User: A glutamate on a helix of my target, a LysR family transcriptional regulator from Hyphomicrobiales, faces a nanobody's CDR2 loop. How do the proteins meet?

Target: MAALVQTLAVAEHLNFRHAANALGIAQSSVSARVKALEEDLGILLFERHARGVRLTEAGRHFIEQVATGIDQLDHAVRTAGMAGCASASMP

Starting nanobody: QVQLVESGGGLVQAGDSLRLSCAASGRTDSLSSAAWFRQAPGKEREFVAAIRLHAGSTYYADSVRGRFTISKDNAKNTVNLRMNSLKSEDTAIYYCAATEGVPLGGIDRADRYDYWGQGTQVTVSS

Expert: All structures and binding outcomes here come from computational prediction rather than measurement. Numbering runs sequentially along each chain, without an antibody scheme.

That glutamate, target E64, hydrogen-bonds with binder L53, H54 and A55. Binder R52, S57 and Y59 meet the same helix around target T68 and D71. In CDR3, binder V102 and L104 reach target L8, A11 and E12. From here on, residues belong to the binder unless marked as the target's.

User: What does V102T do?

Expert: It is predicted to diminish binding. V102 rests against target A11 and I63 and shares a backbone hydrogen bond with that alanine, whereas the mutant cannot be placed reliably. Threonine is similar in shape, so its hydroxyl probably suits this nonpolar spot poorly.

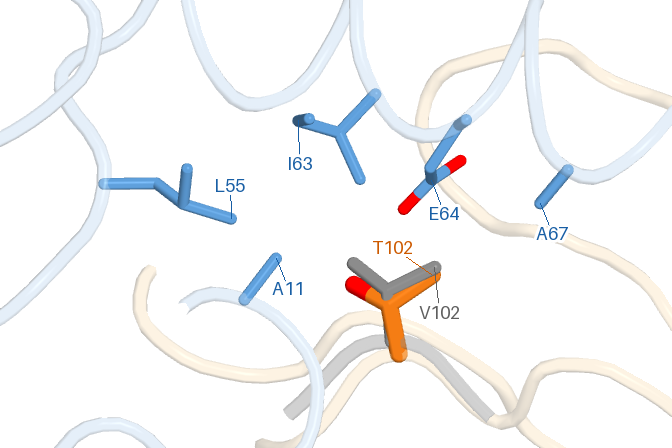
V102T near target A11 and I63, with the old side chain gray, the new one orange and target residues blue. The close-ups each come from a single predicted structure, whose polar contacts are dashed; the discussion ignores those that don't recur across predictions.

User: And Y59N/Y115T?

Expert: Predicted binding is essentially unchanged, so the parent sequence stays. N59 keeps tyrosine's hydrogen bond to target D71 without the packing, and H54 loses contact with target H61. Neither residue at 115 engages the target steadily.

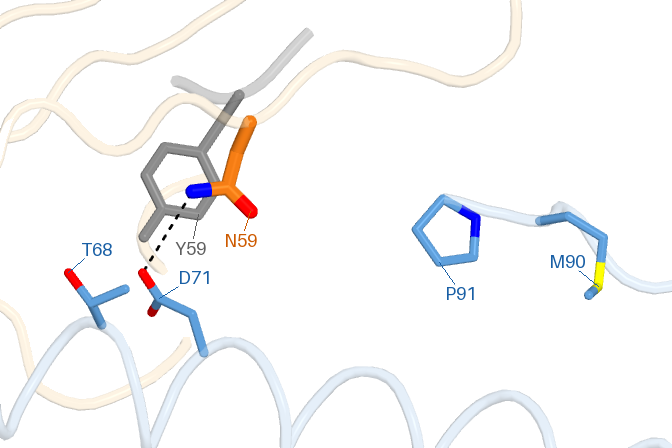
Y59N near target T68 and D71.

User: What about R52S/H54K/E100G?

Expert: The calculation strongly disfavors it, and finds no dependable binding arrangement. In the parent sequence, R52 forms a salt bridge with target D71, H54 hydrogen-bonds to target E64, and E100 grazes target L14. Disrupting the CDR2 contacts is a plausible cause, though no substitution is isolated.

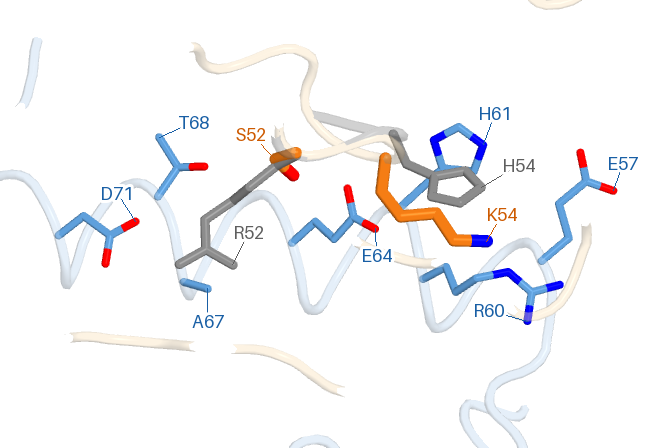
H54K and R52S overlaid on the parent pose, near target R60, E64 and D71.

User: How does G105Q/R112S fare?

Expert: It is predicted to boost binding and becomes the parent sequence. G105 only brushes target D71, while R112 makes a salt bridge with target E12. Neither replacement holds a steady contact, so the contacts do not explain the gain.

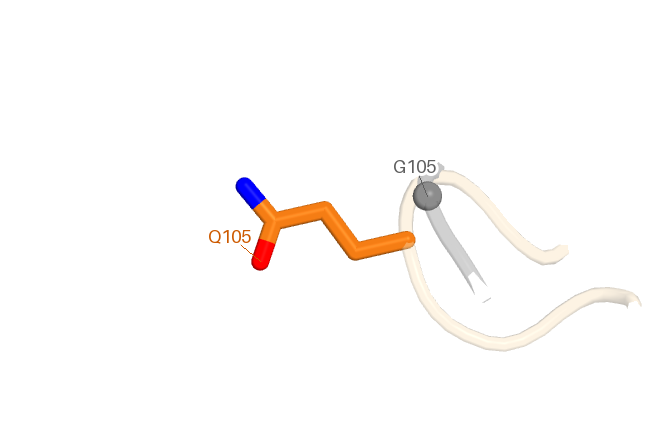
G105Q, with no target residue close enough to draw.

User: What happens with H54F/A55E?

Expert: This mutant is disfavored by the calculation. Phenylalanine loses histidine's side-chain hydrogen bond to target E64 and its packing against target R60 and E64. E55 gains a hydrogen bond to target T68, but S57 and V102 lose some packing. The missing polar contact, or an added acid beside target E64, may be responsible.

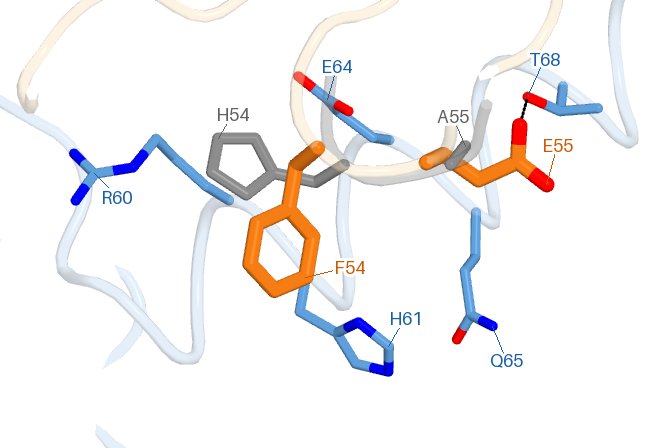
H54F/A55E near target R60, E64 and T68.

User: And L104I?

Expert: The calculation favors it, and it is carried forward. Isoleucine stays against target L8 and E12, leaves target A67, and makes a backbone hydrogen bond to target E12 that the parent sequence lacks. Q105 also settles against target I70. Branching nearer the backbone may seat the loop better.

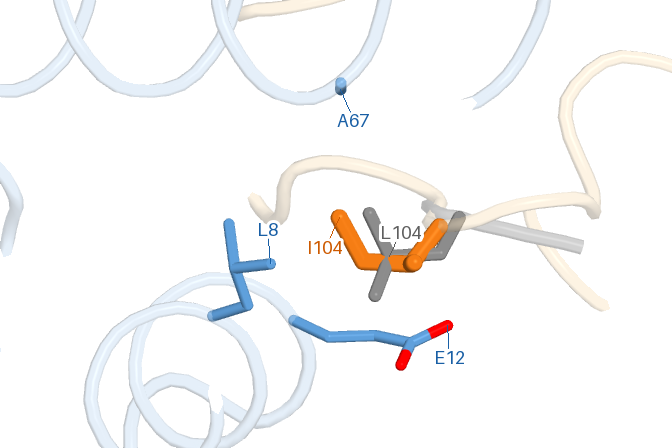
L104I among target L8, E12 and A67.

User: What does Q105R/D108P do?

Expert: It is expected to diminish binding. Arginine lies against target I70 as glutamine does, and position 108 has no lasting contact either way. However, the backbone hydrogen bonds from L53 to target E64 and from I104 to target E12 disappear, perhaps because proline constrains CDR3 and alters the fit.

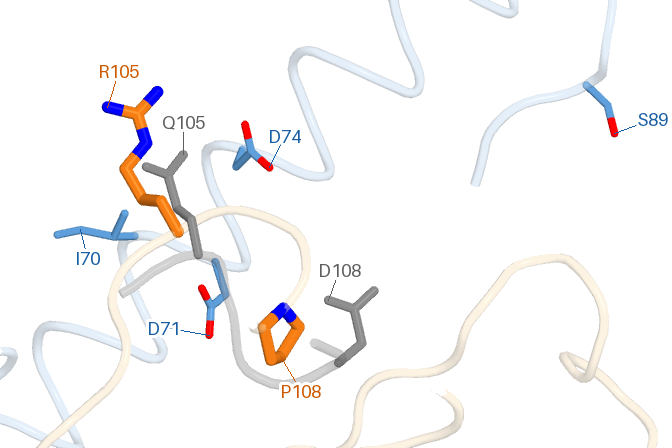
Q105R/D108P with target I70, D71 and D74.

User: How about S32Y?

Expert: Predicted binding is greatly diminished. S32, in CDR1, just reaches target E64, and with tyrosine the model cannot settle on a placement. There may be too little room for a ring.

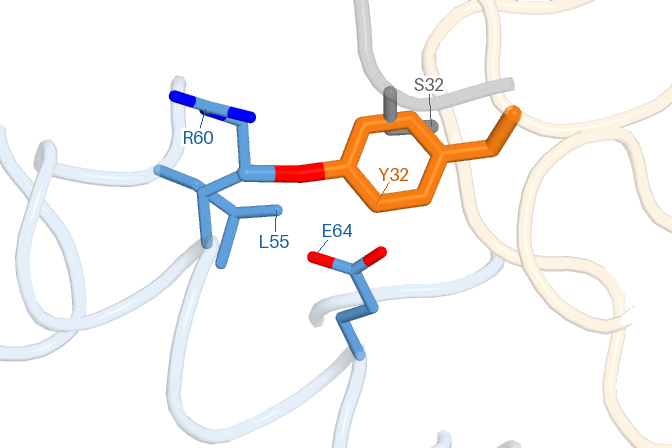
S32Y near target L55, R60 and E64.

User: And S32R/L53N/S57W?

Expert: It is heavily disfavored by the calculation, leaving no trustworthy pose. In the parent sequence, S32 and the L53 backbone meet target E64, while S57 hydrogen-bonds to target T68. Bulky replacements for the serines could crowd this helix, but their effects cannot be separated from that of L53N.

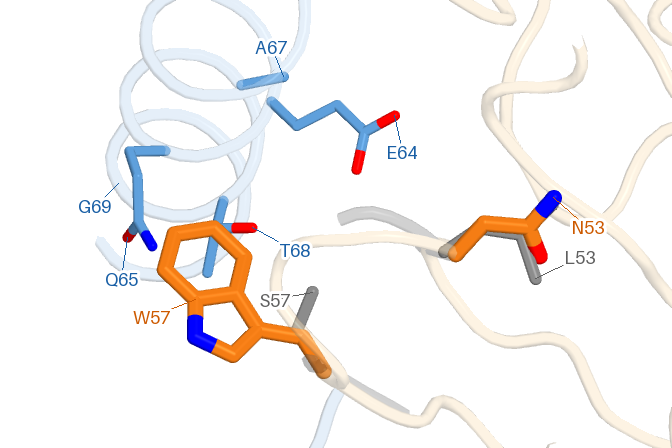
S57W and L53N overlaid on the parent pose, near target E64 and T68.

User: What comes of S57L/Y59K/E100S?

Expert: Binding is predicted to diminish sharply, and the nanobody's position becomes uncertain. The substitutions remove the hydroxyls of S57 and Y59, residues that hydrogen-bond to target T68 and D71 respectively. That may matter more than the glancing contact of E100 with target L14 and L55.

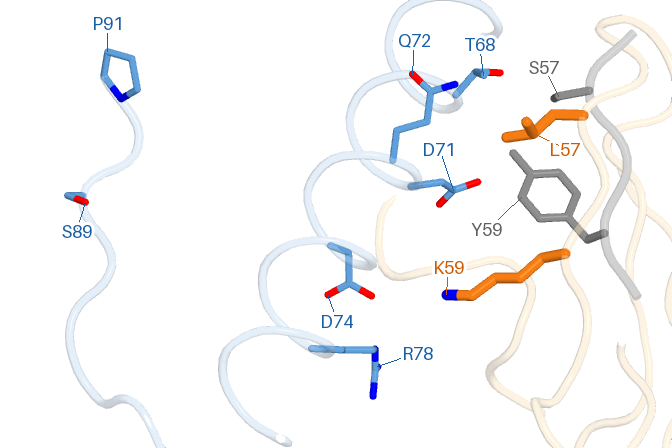
Y59K and S57L near target T68, D71 and D74.

User: What about E100D/I104L/D108N?

Expert: The calculation strongly disfavors it. The pose shifts, leucine returns to target A67 without the backbone bond to target E12, and Q105 leaves target I70. Contacts at 100 and 108 stay marginal or absent. Undoing L104I probably contributes, though the other substitutions may add to the loss.

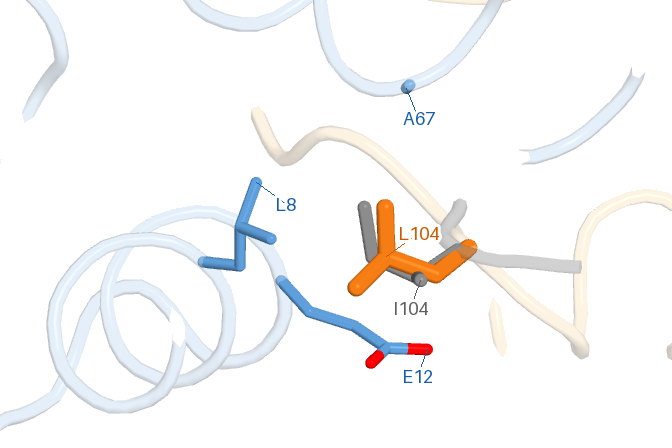
I104L among target L8, E12 and A67.

User: And Q105M?

Expert: The calculation is about neutral, so Q105 stays. Methionine keeps the contact with target I70 and extends to target D74, but that extra packing apparently adds little.

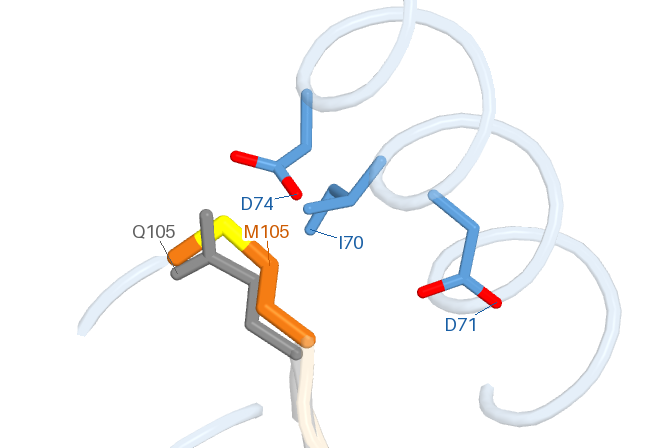
Q105M near target I70 and D74.

User: How does Q105R/D108T/D111S fare?

Expert: This mutant is predicted to boost binding and becomes the parent sequence. R105 remains against target I70 and adds packing and a salt bridge with target D74, while R52 gains contact with target E64. Positions 108 and 111 have no steady contacts before or after.

Arginine suits a nonpolar patch beside an acid, and removing aspartates may ease the approach to this acidic face. Since Q105R/D108P is disfavored, the credit belongs to the combination.

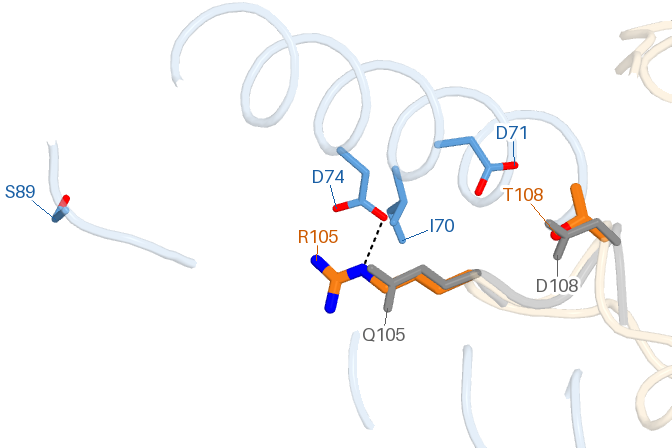
Q105R and D108T with target I70, D71 and D74.

User: What happens with R52H/A55H/E100V?

Expert: It is strongly disfavored by the calculation, with no reliable docking. Histidine is shorter than arginine and mostly neutral, so it probably cannot replace the R52 salt bridge to target D71. Enlarging A55, which sits against target E64 and Q65, or changing E100 near target L14 could also hurt.

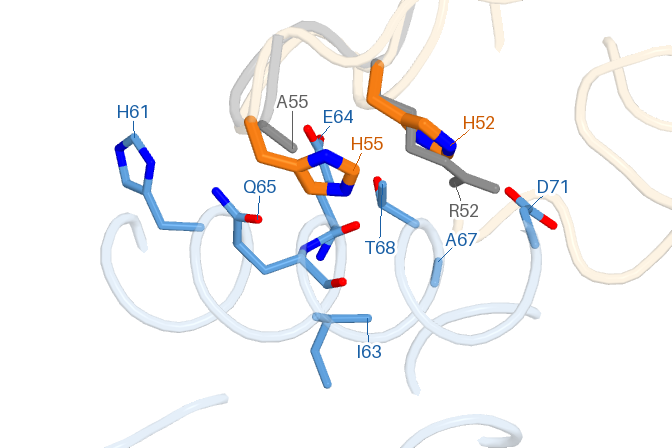
A55H and R52H overlaid on the parent pose, near target E64, Q65 and D71.

User: And Y59R/I104M?

Expert: Modelled binding diminishes greatly. R59 trades the hydrogen bond to target D71 for a salt bridge with target D74, but approaches the positive target R78. M104 keeps target L8 and exchanges target E12 for target A67. L53 and H54 each lose hydrogen bonding to target E64, so the new salt bridge seems a poor trade.

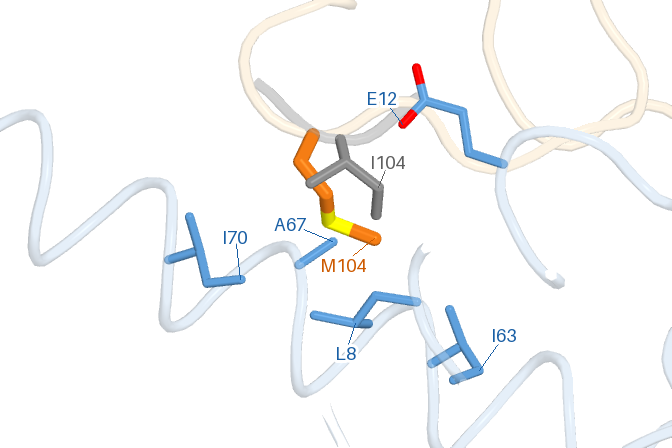
I104M near target L8, E12 and A67.

User: What does A55T do?

Expert: The calculation disfavors it. Threonine still touches target E64 but loses the backbone bond to it and the contact with target Q65. L53 loses its backbone bond too, and S57 no longer nestles against target T68. A branched side chain may push this turn out of position.

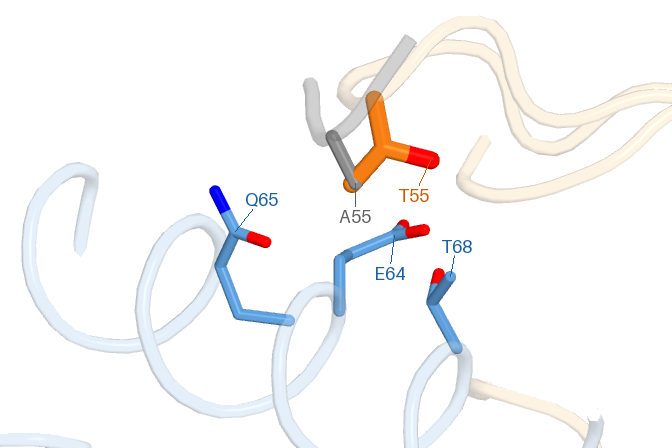
A55T near target E64, Q65 and T68.

User: How about V102A?

Expert: It is predicted to diminish binding severely. The backbone bond to target A11 survives, but packing against target I63 and E64 vanishes, and A55 leaves target Q65. A new contact between I104 and target I70 does not compensate. Together with V102T, this suggests that both bulk and nonpolar character matter here.

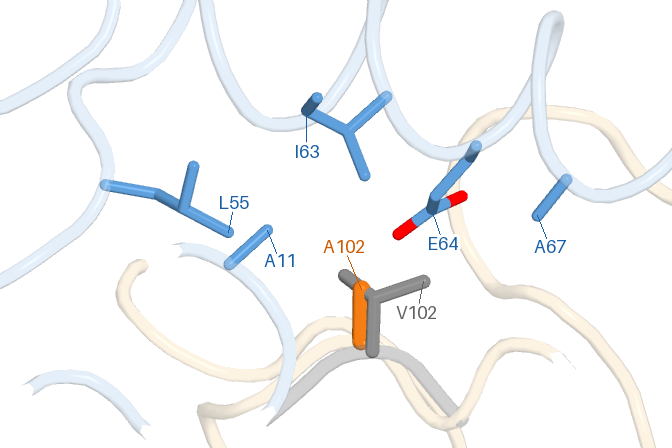
V102A near target A11, I63 and E64.

User: And L53V/G101L?

Expert: The calculation disfavors it by a wide margin. V53 loses the backbone bond to target E64. Where glycine skims target A11, E12 and L14, leucine presses against the last of these. V102 and I104 lose their backbone bonds, and I104 moves off target L8 onto target A67. The added bulk may displace CDR3, though neither substitution is tested alone.

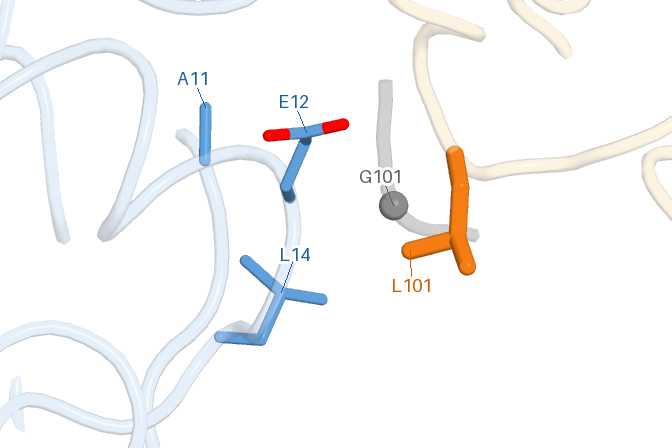
G101L near target A11, E12 and L14.

User: Which design comes out best overall?

Expert: The one carrying L104I/G105R/D108T/D111S/R112S, all in CDR3. The calculation strongly favors it over the start, with moderate confidence in its interface.

Final nanobody: QVQLVESGGGLVQAGDSLRLSCAASGRTDSLSSAAWFRQAPGKEREFVAAIRLHAGSTYYADSVRGRFTISKDNAKNTVNLRMNSLKSEDTAIYYCAATEGVPIRGITRASSYDYWGQGTQVTVSS

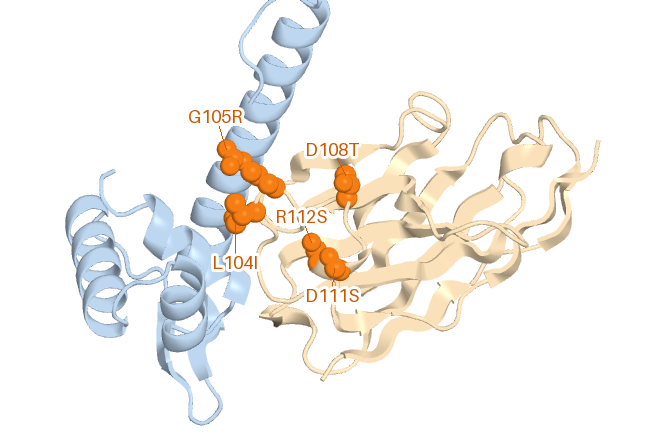
The final complex, with the target pale blue, the binder pale orange and side chains that differ from the start as orange spheres.

User: What does this target want from a binder?

Expert: The predictions favor a close, polar CDR2 fit around target E64, with backbone bonds from positions 53 to 55, a hydrogen-bonding histidine at 54 and a small alanine at 55. The favored designs also keep S57 against target T68 and R52 paired with target D71, although these positions are changed only in combinations. At 59, either tyrosine or asparagine supplies the hydrogen bond to target D71.

In CDR3, they favor nonpolar valine at 102 against target I63 and isoleucine at 104 against target L8, with backbone bonds to target A11 and E12. Arginine at 105, reaching target I70 and D74, is favored alongside T108 and S111.

They disfavor a smaller or polar residue at 102, bulk at 32 and branching at 55. Less certainly, they argue against large residues at 57 or 101, positive charge at 59 and proline at 108. A new side-chain contact is not expected to pay off when it costs the backbone hydrogen bonds that seat the loops.